Reading an antibody interface with a HEAT repeat protein, swap by swap

The starting design is an antibody Fv that sits across a mostly helical patch of its target, a HEAT repeat-containing protein from Bacteroidales. The VH loops cover most of the site, and VL holds one edge. All structures and binding outcomes here are computational estimates, and none has been measured.

The target sequence: MAITSERLRQTFSEGGSQEIYKEVKAAGDFLGFARRYVFDVDYRVARSALWGLTKAMNEELSELQVILNELIDQAMQTENSSVRRLTLNIIERLKMDEDNLRTDFLDFCFEHMVSIEEFPGTQTLCMKLAYRMCTFYPELMDELKRTLEAMEIDYYKPAVKCLRKRILSGQYR

The starting design: VH: QVQLVQSGAEVKKPGASVKVSCKAFGYLLALFDMHWVRQAPGQGLEWVGWINHDNGETNYAQKFQGRVTMTRDTSISTAYMELSRLRSDDTAVYYCARASFLDKALWIWGQGTMVTVSS VL: DIQMTQSPSSVSASVGDRVTIACRASESVSNRLNWYQQRPGKAPQLLIYAASILESGVPSRFSGSGSGTDFTLTINSLQPEDFATYYCQQSYSAPFTFGGGTKLEIK

Computed backbone of the complex, before any changes:
Amino acid sequence: MAITSERLRQTFSEGGSQEIYKEVKAAGDFLGFARRYVFDVDYRVARSALWGLTKAMNEELSELQVILNELIDQAMQTENSSVRRLTLNIIERLKMDEDNLRTDFLDFCFEHMVSIEEFPGTQTLCMKLAYRMCTFYPELMDELKRTLEAMEIDYYKPAVKCLRKRILSGQYR
Amino acid sequence: QVQLVQSGAEVKKPGASVKVSCKAFGYLLALFDMHWVRQAPGQGLEWVGWINHDNGETNYAQKFQGRVTMTRDTSISTAYMELSRLRSDDTAVYYCARASFLDKALWIWGQGTMVTVSS
Amino acid sequence: DIQMTQSPSSVSASVGDRVTIACRASESVSNRLNWYQQRPGKAPQLLIYAASILESGVPSRFSGSGSGTDFTLTINSLQPEDFATYYCQQSYSAPFTFGGGTKLEIK
């Protein structure tokens, strides 16, 4: 069955997402698939496309490097929590260069990693992405550590507290 | 190693303008917001305004609206504050200061620039 | 605008004393309260951010507490270098206003 917006809109399962991934792999065009469906205004289409892409190997996802800025824009702008989390998951598996540092995305990751209104999965992805961006400059790493120290840890779930502790102790990579 | 170095003292007549520069060393100016704070002789600290590091948007305290302009030139790592239509009560030391991201604390300060407004 | 009221305006104290400085905001600023030390003729220096977190290199005899509207800076066992003027500042909402200052003088 060919991949279409309608099929993506109606895909609600792990099994369906695995089928989407296998068909994109067989066609051999992860970038074309992403450009066509990941940014759809219908969140159900975007979500299902992203969910299928999360099954891909990092080598397969490297094709998406050229749309990193569009993925970052979507993560910051989307109103859908699943689309946000899945988009951040894909971004975390791509490369970020010092020369292309997005200071708006750095601000976003700092804000969302500490927000008690945010889901733990999104908090940990934002913290990982903030850490990576902060490795480019010692003064940014100092800023990250100050921010993590100021968190009132009793408000956060174990996964968030664990990552925070590893970063502050120098054991996260 | 990180420091902010400001331009030298200025003496101005009422009605003139002054432009104070603040050069950043040891970090990229574009990464952090810049605030300006002044202190009249024998007085406390007064917040003047700030410029956003990402988009260059500014926010000024109400008493300075229409008279202050904050700008930056990231190619030379320099921020500027220009104050126009000077009055004698604008006599103060003017500080630039780098703010932290979330709590907005001012943890790197310039040495200050004395601006004297007198007839 | 959020007004910051600092008390006392001055304190006379001896080396080894404990000093407490109060800062009150006109409305809640959560934990967005910072403390600065200013020695005569020098730029201010950050002591404490987020109400209670000591900036790197600040001696442990300094401490901050409070949340919402009422905040306190405490200096235990004063040292000669601690005689300066201290300012609180809220950084919750622009304009990011300062308290009026507390001058700590040697007795």

Numbering runs sequentially along each chain and follows no antibody scheme. Binder residues are marked VH or VL, and all others belong to the target.

At the centre, VH Phe101 and VH Leu102 of CDR-H3 rest on a hydrophobic surface formed by Leu106, Phe110, Val114 and Leu140. CDR-H1 lies against Tyr137, Glu139 and Leu140, while CDR-H2 meets the polar Thr103, Asp104 and Asp107. VL reaches Arg146 and Ala150. Each step is compared with the baseline, the best design so far.

Is any binding penalty predicted from VH p.Ser100Leu + VL p.Tyr49Val? The serine only grazes Glu143, and the tyrosine, a framework residue, lies against Arg146. Yes, a large penalty is predicted, so the baseline stays. The variant cannot be placed reliably on the target, which leaves no contacts to read, and neither swap can be blamed alone.

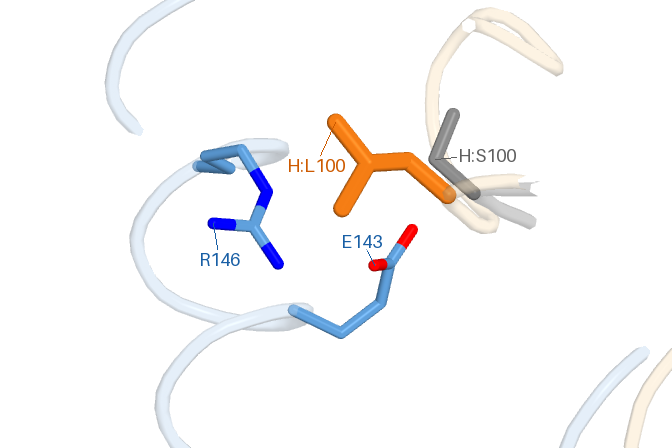
VH p.Ser100Leu is laid onto the earlier design's pose near Glu143 and Arg146, with the old side chain gray, the new one orange and target residues blue. Only one of the repeated predictions is pictured each time, with dashes for its possible hydrogen bonds; a bond that most other predictions lack is treated as absent in the text.

How would you rate VH p.Ser100Phe + VH p.Phe101Ile: helpful, harmful or neutral? The serine brushes Glu143, while the original phenylalanine touches Leu106, Phe110, Leu140 and Glu143. The prediction is neutral, and the pair is not kept. VH Ile101 gives up Leu140 and picks up Asp107, VH Phe100 leans on Glu143, and VH Arg98 forms a salt bridge with that glutamate. CDR-H1 loses some contact, so gains and losses may cancel.

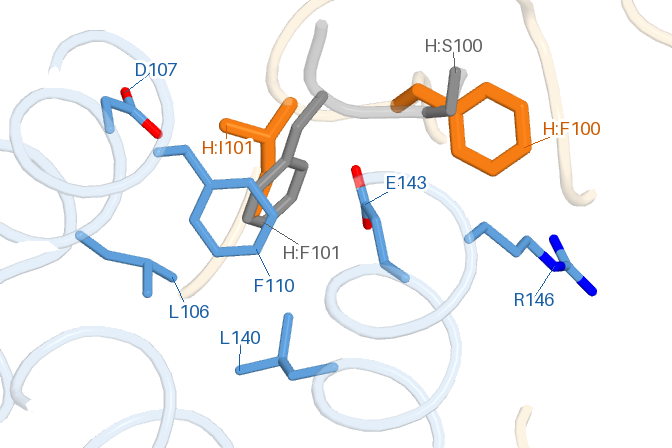
VH p.Ser100Phe + VH p.Phe101Ile is shown with Leu106, Asp107, Phe110, Leu140, Glu143 and Arg146.

If you introduce VH p.Phe101Trp, enlarging the ring that sits on Leu106, Phe110 and Leu140, does predicted binding go down? Yes, it drops sharply, and the baseline stands. No dependable pose emerges to show why. Perhaps this version of the interface struggles to accommodate the larger ring.

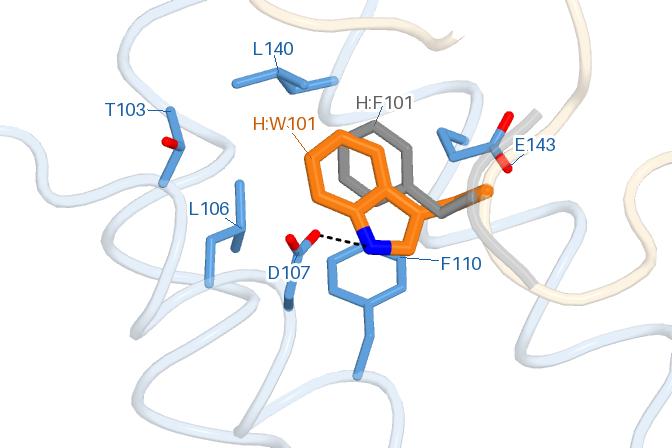
VH p.Phe101Trp appears among Thr103, Leu106, Asp107, Phe110, Leu140 and Glu143.

Should you expect VL p.Tyr49Leu, which replaces the ring against Arg146, to boost binding? No, expect a decline, so the tyrosine stays. The variant's placement is uncertain, but a flat aromatic face generally suits arginine's flat, charged tip, and a branched leucine may be a poor substitute.

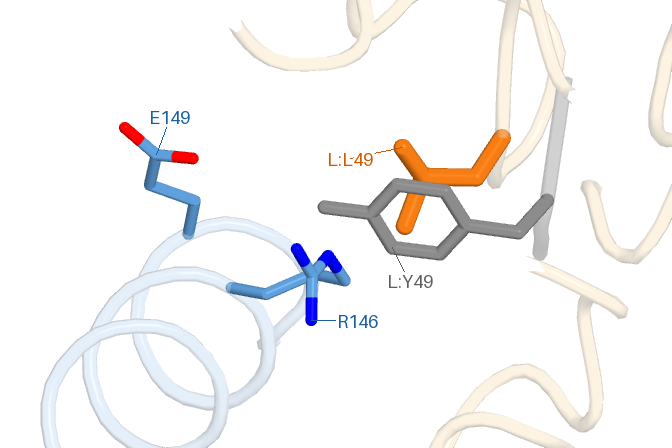
VL p.Tyr49Leu is shown beside Arg146 and Glu149.

Is there a predicted penalty from VH p.Phe101Asn + VL p.Glu55Tyr? The phenylalanine covers the hydrophobic centre, and the glutamate in CDR-L2 makes a salt bridge with Arg146. Yes, a heavy one is predicted, and both swaps are dropped. There is no trustworthy pose to inspect. A polar amide on a greasy surface and the loss of a charge pair are both plausible costs, which this step cannot separate.

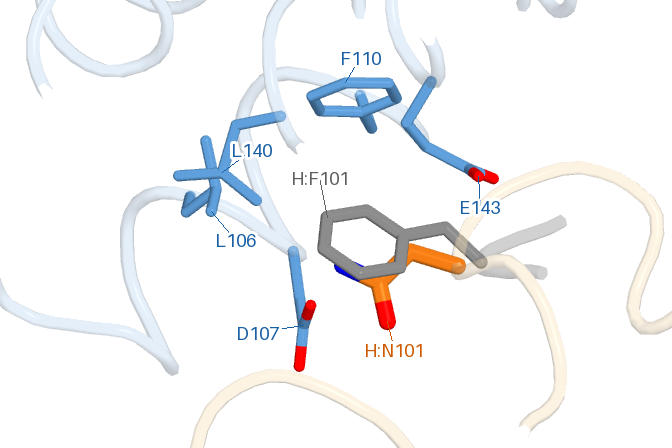
VH p.Phe101Asn is overlaid on the earlier design's pose, with Leu106, Asp107, Phe110, Leu140 and Glu143.

Does VH p.Leu102Asn + VL p.Ala50Leu help, hurt or do neither? The original leucine touches Phe110 and Val114, and the CDR-L2 alanine just reaches Ala150. It hurts predicted binding and is set aside. With the placement unresolved, lost hydrophobic contact in VH and crowding in VL remain guesses.

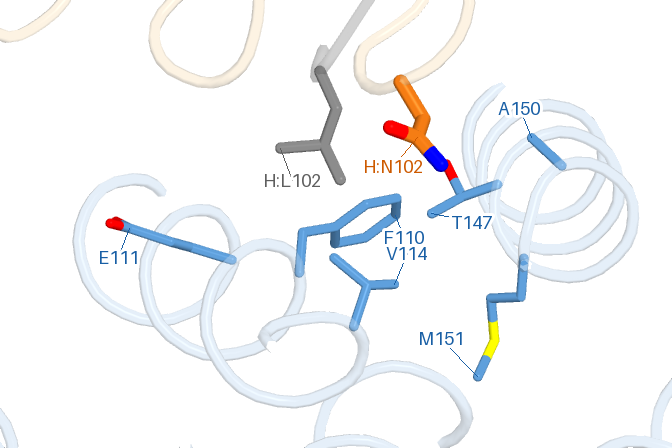
VH p.Leu102Asn is drawn with Phe110, Glu111, Val114, Thr147, Ala150 and Met151.

If you introduce VH p.Asp103Tyr, at a CDR-H3 position with no consistent target contact, does binding go down? No, it is predicted to go up, and this variant becomes the baseline. The tyrosine settles on Ala150, and VL Tyr49 gains a hydrogen bond to the Arg146 backbone, although VH Asp54 loses its bond to the Asp104 backbone. The ring probably adds useful buried surface, and shedding a negative charge near an acidic site may also help.

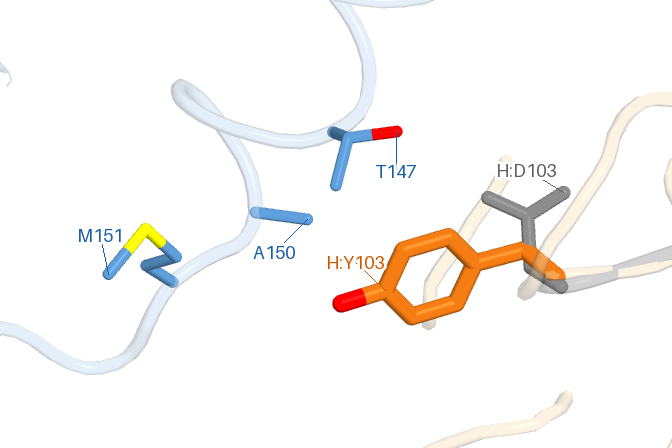
VH p.Asp103Tyr is shown with Thr147, Ala150 and Met151.

Should you expect a boost from VH p.Trp107Thr, which removes a bulky CDR-H3 ring lying on Arg146? Yes, a large boost is predicted, and the swap joins the baseline. The threonine hardly reaches Arg146, but the backbone of VH Leu28 now hydrogen bonds to Glu139, and VH Asp54 recovers its bond to the Asp104 backbone. These distant changes suggest that the tryptophan keeps the Fv from seating well.

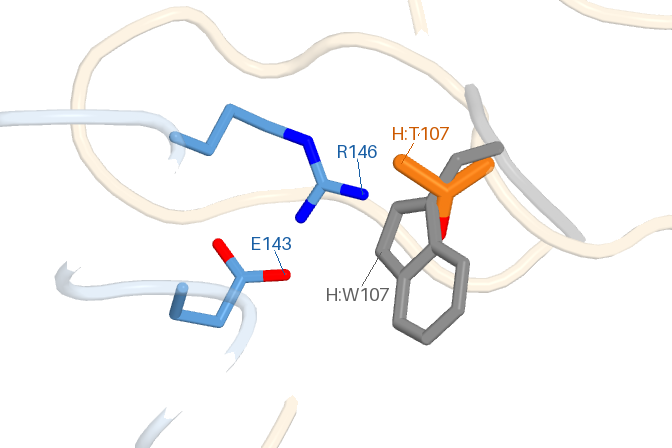
VH p.Trp107Thr appears next to Glu143 and Arg146.

Any binding penalty from VH p.Phe101Ser, which takes the ring off Leu106, Phe110, Leu140 and Glu143? Yes, a penalty is predicted, and the baseline is unchanged. The serine retains only the Phe110 contact and the hydrogen bond from its own backbone to Glu143. Neighbouring VH Leu102 also loses Phe110 and Glu111, so a large side chain here likely both covers the surface and steadies the loop.

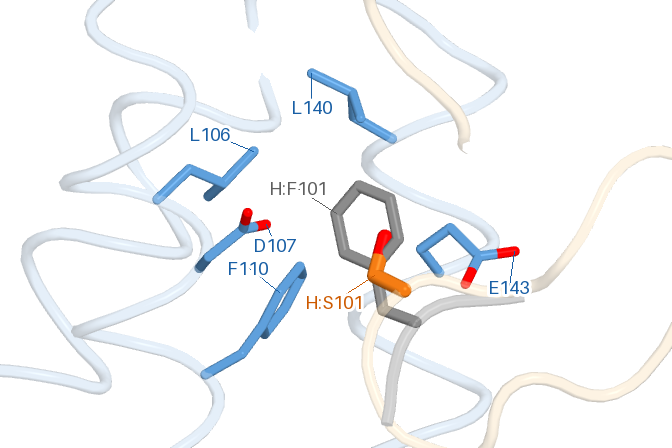
VH p.Phe101Ser is drawn with Leu106, Asp107, Phe110, Leu140 and Glu143.

How does VH p.Phe32Tyr rate: helpful, harmful or neutral? This CDR-H1 ring now touches Glu139, Leu140 and Glu143. The swap hurts predicted binding and is not kept. The tyrosine preserves those contacts and adds a hydrogen bond to the Glu139 backbone, but VH Leu28 loses its own bond to Glu139. The new bond may not repay that loss and the cost of burying a hydroxyl.

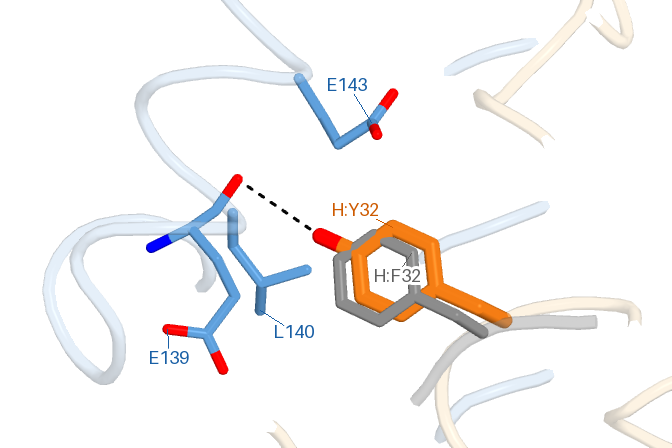
VH p.Phe32Tyr is shown against Glu139, Leu140 and Glu143.

If you introduce VH p.Phe32Leu + VH p.His53Ala, does binding fall? The phenylalanine lies on Glu139, Leu140 and Glu143, while the CDR-H2 histidine touches Thr103 and hydrogen bonds to Asp107. Yes, predicted binding drops, so both original residues stay. The leucine reaches only Glu143, the alanine makes no lasting contact, and VH Asp54 parts from Asp104. Both replacements seem too small, though their shares of the loss are unknown.

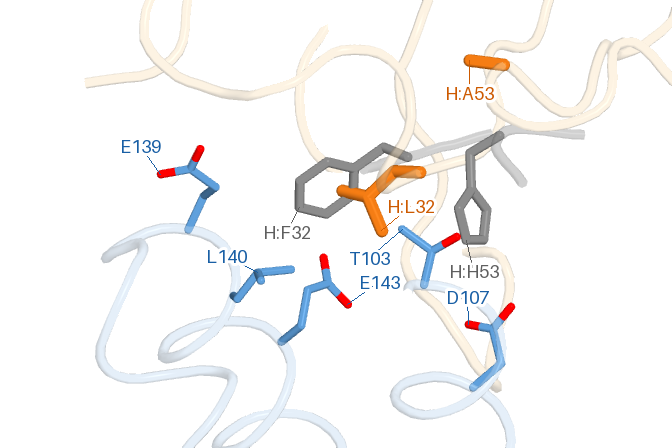
VH p.Phe32Leu + VH p.His53Ala appears with Thr103, Asp107, Glu139, Leu140 and Glu143.

Should you expect VH p.Asp54Thr to boost binding? This CDR-H2 aspartate hydrogen bonds to Thr103 and the Asp104 backbone, but sits near the negative charge of Asp104. No, expect about the same binding, and the baseline holds. The threonine still touches Asp104 and trades the old hydrogen bonds for one to Asp107. Relief from repulsion may roughly offset the lost bonds.

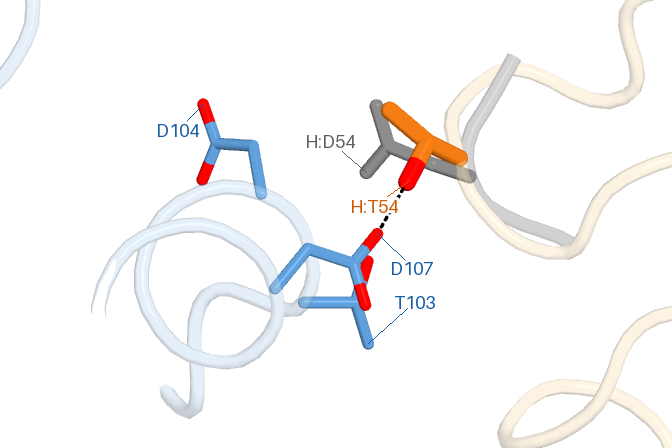
VH p.Asp54Thr is shown with Thr103, Asp104 and Asp107.

Is any penalty predicted from VH p.Asp54Asn + VH p.Phe101Trp? The aspartate bonds to Thr103 and the Asp104 backbone, and the phenylalanine occupies the hydrophobic centre. None; the prediction is a bonus, and the pair enters the baseline. The asparagine keeps those hydrogen bonds, drops the charge and adds a bond to Asp107. The tryptophan keeps the old ring's contacts and extends to Thr103 and Asp107, while VH Tyr103 gains Thr147.

Recall that tryptophan alone fares far worse in the starting design. The asparagine, the swaps already carried at VH positions 103 and 107, or both may allow it to fit here. Neither new swap can take the credit alone.

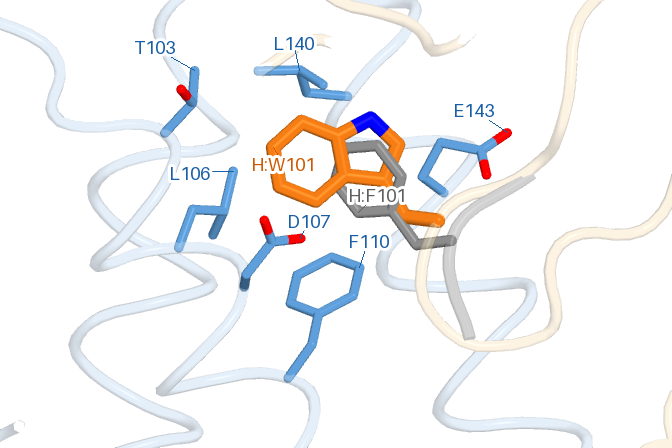
VH p.Phe101Trp is drawn among Thr103, Leu106, Asp107, Phe110, Leu140 and Glu143.

Would you rate VH p.His53Lys + VH p.Leu102Val as helpful, harmful or neutral? The histidine touches and hydrogen bonds with Thr103 and Asp107, and the leucine covers Phe110, Glu111 and Val114. The predicted effect is neutral, so the baseline remains. The lysine forms a salt bridge with Asp107, while the valine keeps Phe110 and exchanges Glu111 and Val114 for Thr147. Each swap may be tolerated, or one may offset the other.

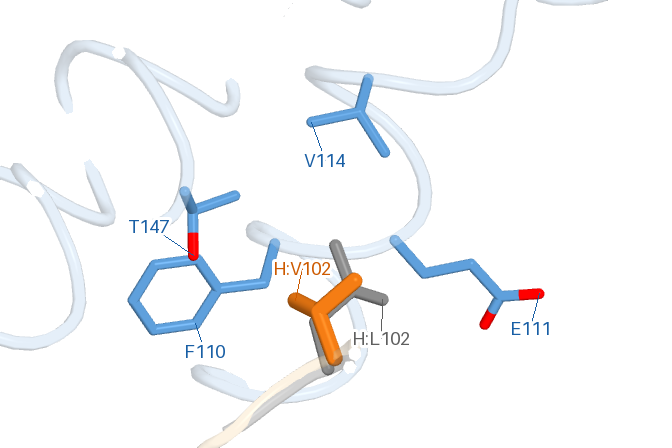
VH p.Leu102Val appears with Phe110, Glu111, Val114 and Thr147.

The best design overall carries VH p.Asp54Asn + VH p.Phe101Trp + VH p.Asp103Tyr + VH p.Trp107Thr, with VL unchanged. It is predicted to bind far better than the start, and its interface is modelled with confidence.

Its sequence: VH: QVQLVQSGAEVKKPGASVKVSCKAFGYLLALFDMHWVRQAPGQGLEWVGWINHNNGETNYAQKFQGRVTMTRDTSISTAYMELSRLRSDDTAVYYCARASWLYKALTIWGQGTMVTVSS VL: DIQMTQSPSSVSASVGDRVTIACRASESVSNRLNWYQQRPGKAPQLLIYAASILESGVPSRFSGSGSGTDFTLTINSLQPEDFATYYCQQSYSAPFTFGGGTKLEIK

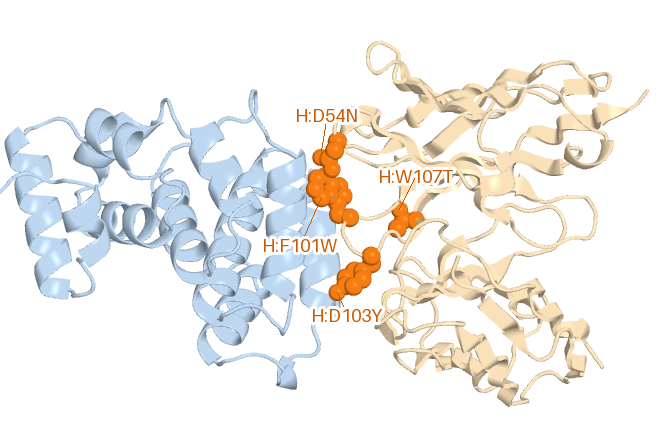
The whole final complex shows the target in pale blue and the binder in pale orange, with side chains that differ from the start as orange spheres.

Against this target, the predictions favor a large hydrophobic side chain at VH 101 over Leu106, Phe110 and Leu140, with a nonpolar neighbour at VH 102 and tyrosine at VH 103 reaching Thr147 and Ala150. Tryptophan at VH 101 is favored only in the company of the other retained swaps. Facing Thr103, Asp104 and Asp107, the preferred design offers hydrogen bond donors without negative charge, VH His53 and VH Asn54. It keeps VH Phe32 beside Glu139 and Glu143, and holds Arg146 with aromatic VL Tyr49 and acidic VL Glu55 while VH 107 stays small.

The predictions argue against small polar residues at VH 101, tryptophan at VH 107, an added hydroxyl at VH 32 and loss of the ring at VL 49.